The target is an LTXXQ motif family protein, or possibly one domain of it, with this sequence: MHLTPEQLEQVNSEVKRFATDLNLSSDQKEKLQTAFQDARGKLGDYMKDHPGITKADIVKEVSGQRDQIRKRVVNFLNPDQLKKWDSEIAKAKDFLGHHMA

Its site is largely helical, with hydrophobic side chains bordered by arginines and lysines. A 94-residue minibinder is the starting design: SVEEAEEIAYEVFEEVAEEMGLSPEERSKALEFFALRAEGELEKISEELREFERRFLEAFRRILERRGVKIVSPLQLYLYLYMVFLINMEKMLQ

A model of the two together, with the target as the first chain:
Amino acid sequence: MHLTPEQLEQVNSEVKRFATDLNLSSDQKEKLQTAFQDARGKLGDYMKDHPGITKADIVKEVSGQRDQIRKRVVNFLNPDQLKKWDSEIAKAKDFLGHHMA
Amino acid sequence: SVEEAEEIAYEVFEEVAEEMGLSPEERSKALEFFALRAEGELEKISEELREFERRFLEAFRRILERRGVKIVSPLQLYLYLYMVFLINMEKMLQ
């Protein structure tokens, strides 16, 4: 194993809070699960149709799936939940980006 | 089928994570890392994360190919890992 304690700690820090911190109702969990399932299906179809891909193709497709998931959650998360959704994604980007520099 | 590819990718991810000694929390963090990378985020990463990424992807490719998945481009690994990321997010809701 080649991961250092520092690498493990940097990777570990936010996961437990996301699922709990949104405080989702049962109905909201089902709708979010459906959104994830739909994104997986579309990504699977994309991979079948695009055996040769570029980095730009990946970024376009994957960021597009993230955008579609967010468009769906806007319809069923309340403003506080949506703010936390966006905040957790922004924190992950900032934390990992800062450690990349 | 798409469902078969999802199952294989998830199983291979779990095998690589076990080989590398990742805890469940570390596996979720690894998937989030790869998802952000695939989205075009995190364009520069630390040497430690770059080494982790390299080692994980090498093992992931090796075991995927052992399971019969043909990898034409190393970039395809990110798509498979994004699929696993979405599965993991679903599991966290249950």

In this design, helix 4 lies along target F36, L43 and M47, while helix 2 reaches target V15 and L96. All structures and outcomes here are predictions, with no measured affinities behind them. Each round alters the best design so far, and mutations carry forward only where stated.

## Round 1: M20Y

Binder M20, in helix 1, has no steady contact with the target. The predicted binding outlook for M20Y is strongly negative. No reliable bound arrangement emerges, perhaps because the bulky ring disturbs the binder's own packing.

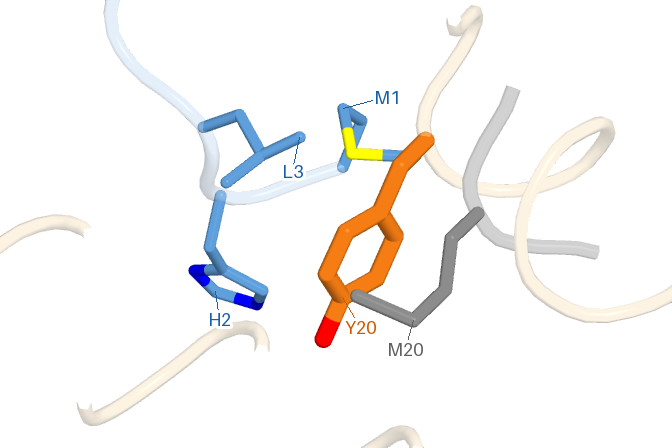
M20Y laid onto the earlier pose, with the old side chain gray, the new one orange and target M1, H2 and L3 blue. These views use one predicted model apiece and draw its polar contacts as dashes; the text counts only contacts that most of the models share.

## Round 2: L93K

Binder L93, in helix 4, rests against target L32, Q33 and F36. Binding after L93K is predicted to be much weaker. The complex is no longer well defined, plausibly because this largely nonpolar patch cannot compensate a buried charge.

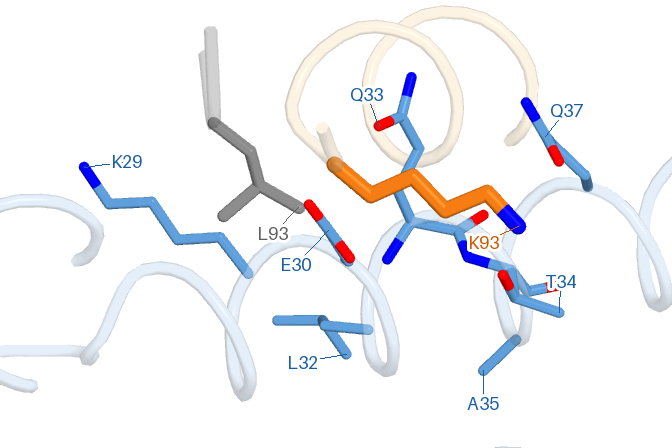
L93K laid onto the earlier pose, near target L32, Q33 and Q37.

## Round 3: E26K and K44E

Binder E26, in helix 2, meets target L8, while the binder's loop residue K44 grazes target G97. Modelled binding after E26K and K44E is far worse than that of the best design so far. The variant cannot be placed with confidence, and the effects of the two charge reversals cannot be separated.

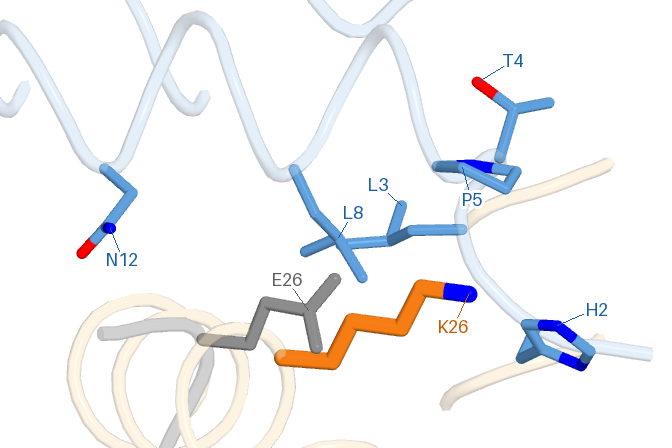
E26K near target H2, L3 and L8.

## Round 4: L86W

Binder L86, in helix 4, sits against target A39 and R40. As a result of L86W, predicted affinity decreases. No dependable pose results; the indole may be too large for the space between the helices.

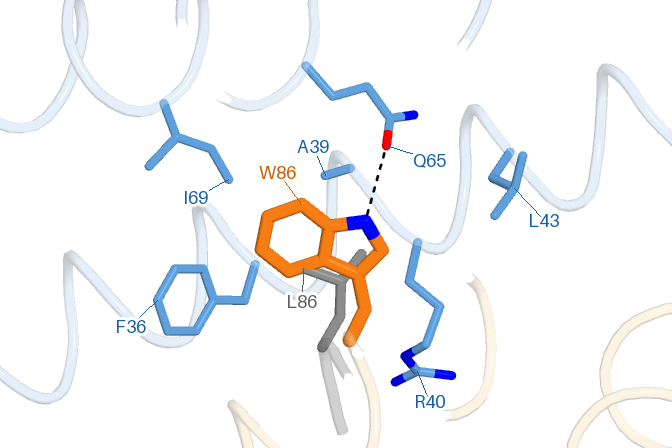
L86W among target F36, A39, R40 and L43.

## Round 5: E48T and L79F

Binder E48, in helix 3, brushes target Q7, and L79, in helix 4, nestles among target Y46, M47, I53 and I58. The computed binding outlook for E48T with L79F is negative. The bound geometry becomes uncertain. A flat ring may fit the leucine's niche poorly, though E48T could also be responsible.

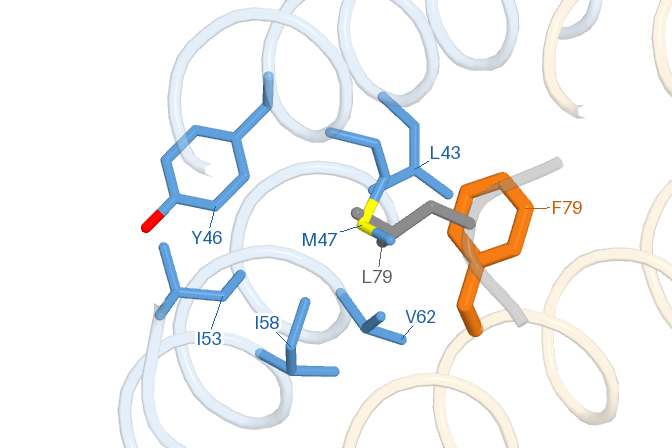
L79F among target Y46, M47, I53 and I58.

## Round 6: E32M and V72E

Binder E32, in helix 2, lightly touches target V15 and A92, and the binder's loop residue V72 skims target P51. Binding after E32M and V72E is predicted to be stronger, and both carry forward.

The new side chains remain peripheral, M32 by target A92 and E72 by target P51. Elsewhere, binder L86 gains contact with target F36, while binder E90 loses target Q37. These shifts do not show which mutation helps.

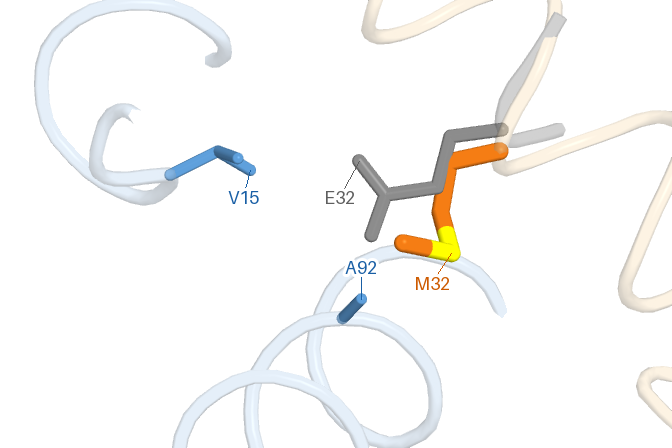
E32M near target V15 and A92.

## Round 7: G40W

Binder G40 lies in a loop, just within reach of target V59. Computed binding after G40W is far worse than that of the best design so far. No convincing complex forms. The loop may need glycine's conformational freedom or lack room for a ring.

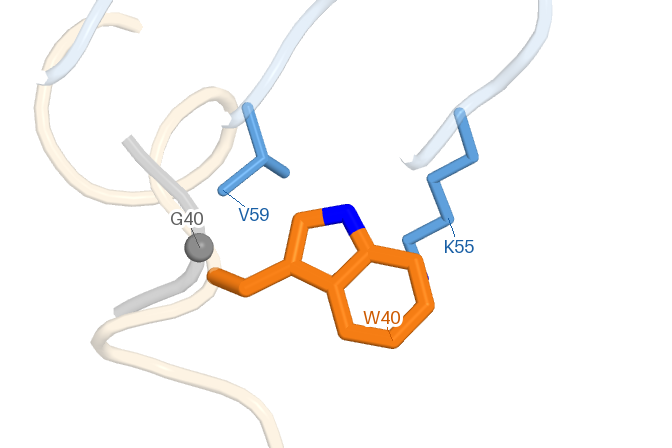
G40W laid onto the earlier pose, near target K55 and V59.

## Round 8: F33Y

Binder F33, in helix 2, now makes only glancing contact with target L96. As a result of F33Y, modelled affinity decreases. Tyrosine keeps that light touch, but binder L42 loses its packing against target K93. The added hydroxyl may be costly in nonpolar surroundings.

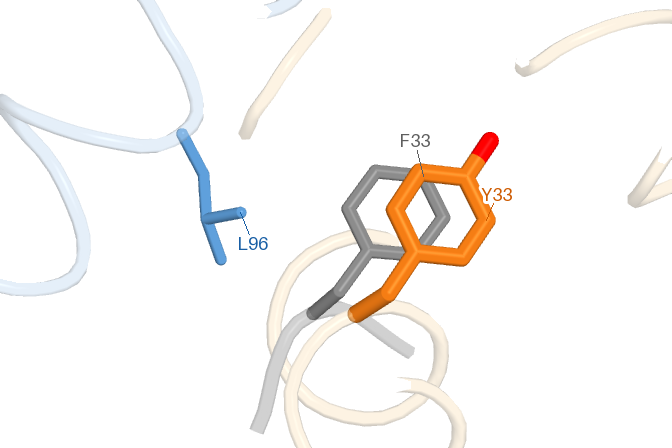
F33Y beside target L96.

## Round 9: E90W

Binder E90, in helix 4, lies against target Q33 and F36 and forms a salt bridge with target R40. The predicted binding outlook for E90W is strongly negative. The binder has no clear placement, probably because tryptophan both removes the charge pair and adds bulk.

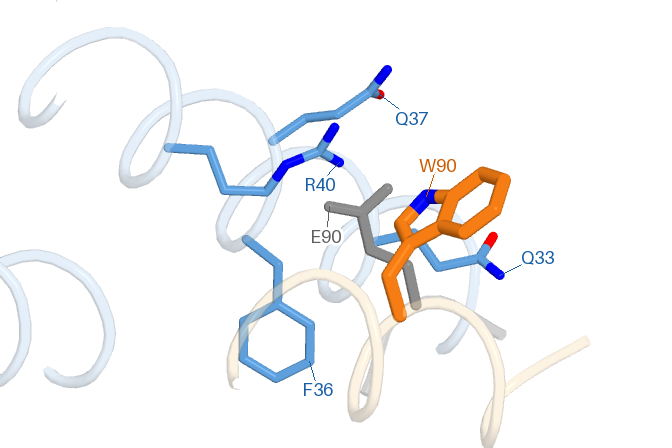
E90W among target Q33, F36, Q37 and R40.

## Round 10: L49V

Binder L49, in helix 3, scarcely reaches target L96 and M100. Binding after L49V is expected to be stronger, and the mutation joins E32M and V72E.

Binder V49 and F33 now pack against target M100, and binder M32 against target L96. The shorter side chain may let these surfaces settle closer. That apparently outweighs some lost packing on target L8, V11 and K93, and the approach of binder E25 to the like-charged target E14.

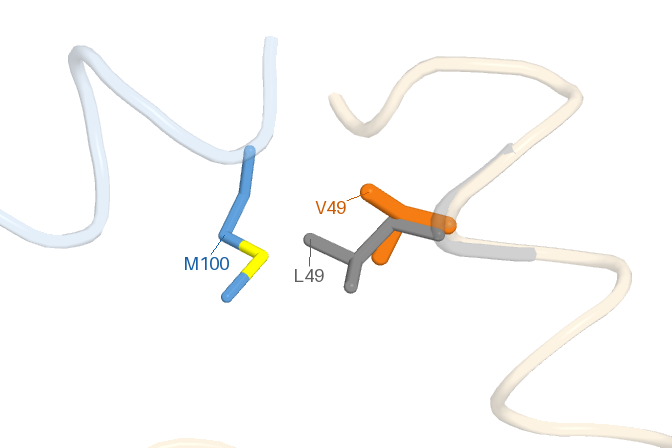
L49V beside target M100, with the old binder laid onto the new pose.

## Round 11: I45Y and L79M

The binder's loop residue I45 grazes target M100 and A101, while binder L79 contacts target Y46, M47 and I58. Predicted binding after I45Y and L79M is far worse than that of the best design so far. No trustworthy pose remains. Either site may need its branched aliphatic shape, but neither mutation is tested alone.

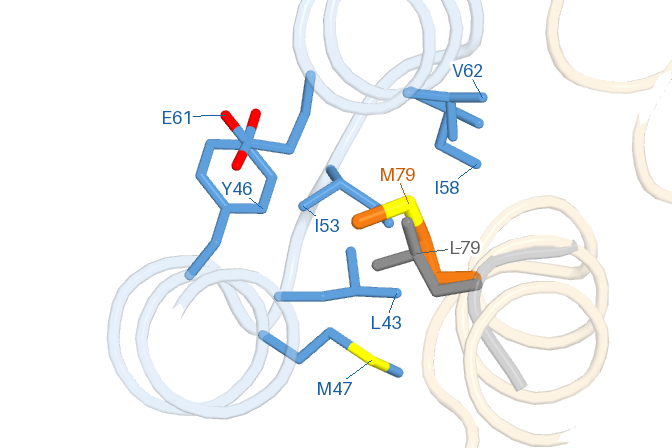
L79M among target Y46, M47 and I58.

## Round 12: F33Y and L93N

Binder F33 rests on target M100, and binder L93 on target L32, Q33 and F36. As a result of F33Y and L93N, computed affinity decreases sharply.

Y33 retains target M100, but N93 keeps only target L32. A new hydrogen bond from binder E90 to target Q33 evidently does not compensate. Lost hydrophobic cover would agree with L93K, although F33Y was also unfavorable alone.

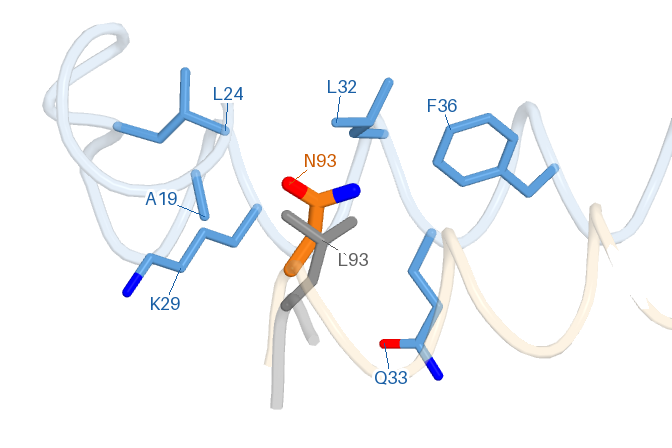
L93N near target L32, Q33 and F36.

## Round 13: M32E

Binder M32 lies against target A92 and L96, and M32E restores the starting glutamate. The modelled binding outlook is positive, and the reversion is kept alongside L49V and V72E.

E32 only brushes those residues, but binder E6 gains packing on target R40, binder L22 meets target M1, and the backbone of binder M20 hydrogen-bonds to target H2. Binder E25 also moves clear of target E14. The benefit may therefore come from a wider adjustment of the interface.

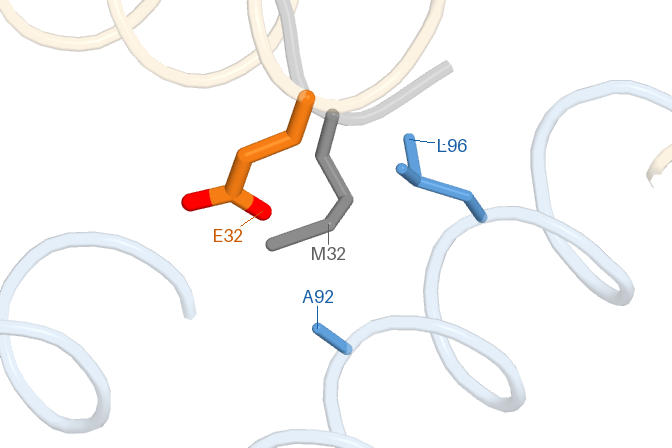
M32E near target A92 and L96.

## Round 14: E26N and Y82W

Binder E26 now contacts target H2, L3 and L8 and hydrogen-bonds to the L3 backbone. Binder Y82, in helix 4, meets target L43 and V62. Binding after E26N and Y82W is predicted to be weaker.

W82 keeps those neighbors and adds target R66 and Q65, hydrogen-bonding to the latter. N26, however, has no steady partner, and binder M20, L22 and K29 lose contacts with target M1 or H2. Loosening the target's N-terminus may outweigh the larger ring's gains, though the two effects are not separated.

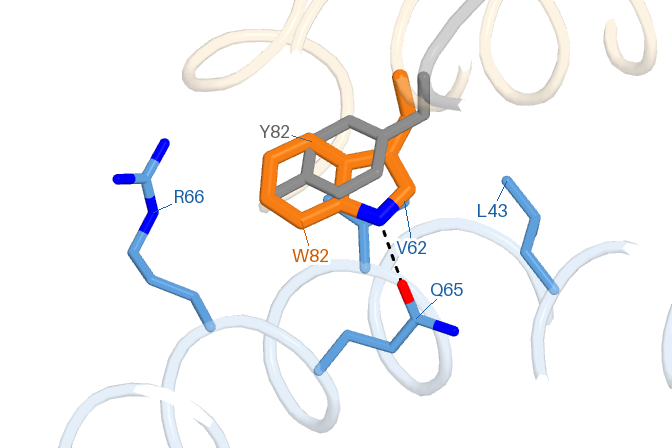
Y82W among target L43, V62, Q65 and R66.

## Round 15: E26F

Binder E26, with the same contacts to target H2, L3 and L8, now changes alone. Modelled binding after E26F is far worse than that of the best design so far. F26 meets target V11 and A101 instead, and the same neighboring contacts with target M1 and H2 disappear. The glutamate's hydrogen bond, which a phenyl ring cannot replace, probably helps hold that segment.

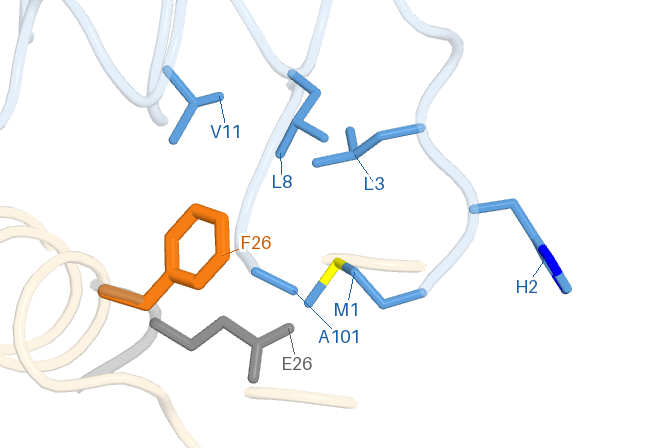
E26F with target H2, L3, L8, V11 and A101.

## Round 16: S46D

The binder's loop residue S46 shares a backbone-to-backbone hydrogen bond with target M100. As a result of S46D, predicted affinity falls steeply.

The backbone bond moves to target G97, and D46 touches and hydrogen-bonds to target H98. Binder L22 and F33 lose target M1, and binder Q76 loses target M47. The shifted pairing seems to cost packing elsewhere.

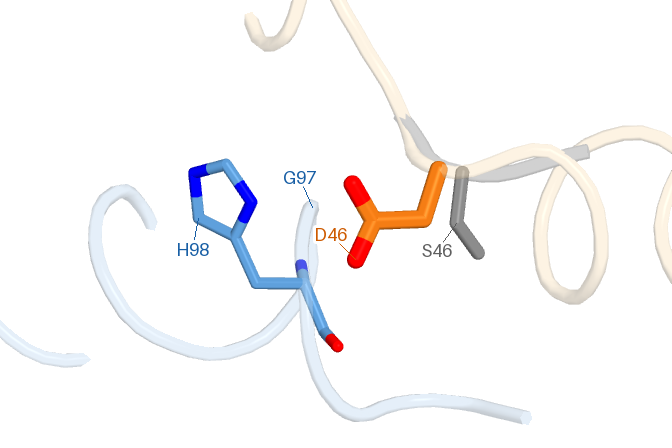
S46D near target G97 and H98, with the old binder laid onto the new pose.

## Round 17: M20S and G40Y

Binder M20 hydrogen-bonds through its backbone to target H2, while binder G40 skims target V59. The computed binding outlook for M20S with G40Y is strongly negative.

Y40 reaches target K93 and L96, but S20 has no steady contact, and binder E26 loses target L3 and L8. Either mutation could disturb the binder's shape, since both positions also fared badly when changed alone.

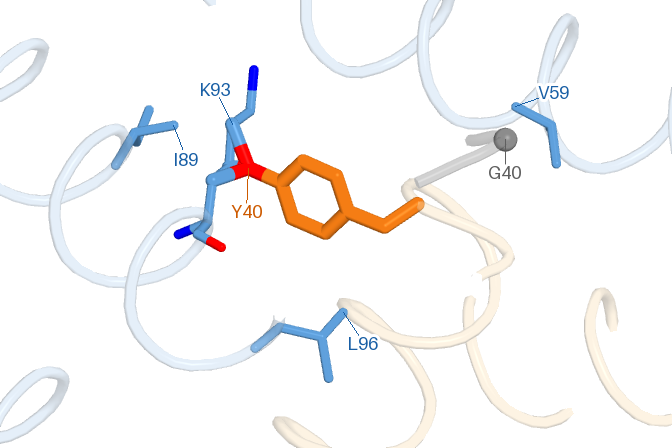
G40Y with target V59, I89, K93 and L96.

## What the target favors

The best design overall comes from round 13. It differs from the start by L49V and V72E and is predicted to bind far better, with a confidently modelled interface: SVEEAEEIAYEVFEEVAEEMGLSPEERSKALEFFALRAEGELEKISEEVREFERRFLEAFRRILERRGVKIESPLQLYLYLYMVFLINMEKMLQ

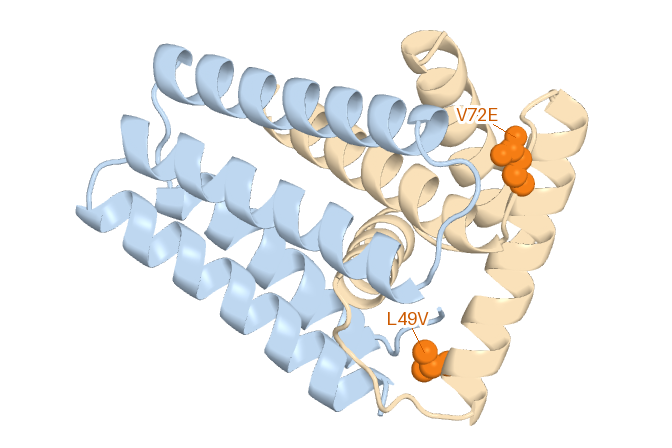
The final complex, with the target pale blue, the binder pale orange and the L49V and V72E side chains as orange spheres.

The predictions favor a hydrophobic face on binder helix 4. L75, L79, Y82, M83, L86, M89 and L93 cover a target surface that includes F36, L43, M47 and I58. Leucine fares best among the residues tried at 86 and 93 and, less certainly, at 79. Around this face, binder glutamates meet basic target residues: E6 and E90 pair with R40, E39 with R66, and E41 with K93.

The predictions also favor holding both ends of the target chain. Binder F33, a compact V49 and the S46 backbone engage target M100, while binder E26, L22 and the M20 backbone secure the N-terminus. Glutamate serves at binder positions 32 and 72, although V72E is never assessed alone.

The binder changes to avoid, on these predictions, are large rings at 20, 26, 40, 86 and 90, polar or charged residues at 93, tyrosine at 33 and aspartate at 46. New local contacts tend not to pay when they come with a looser hold on the target's N-terminus.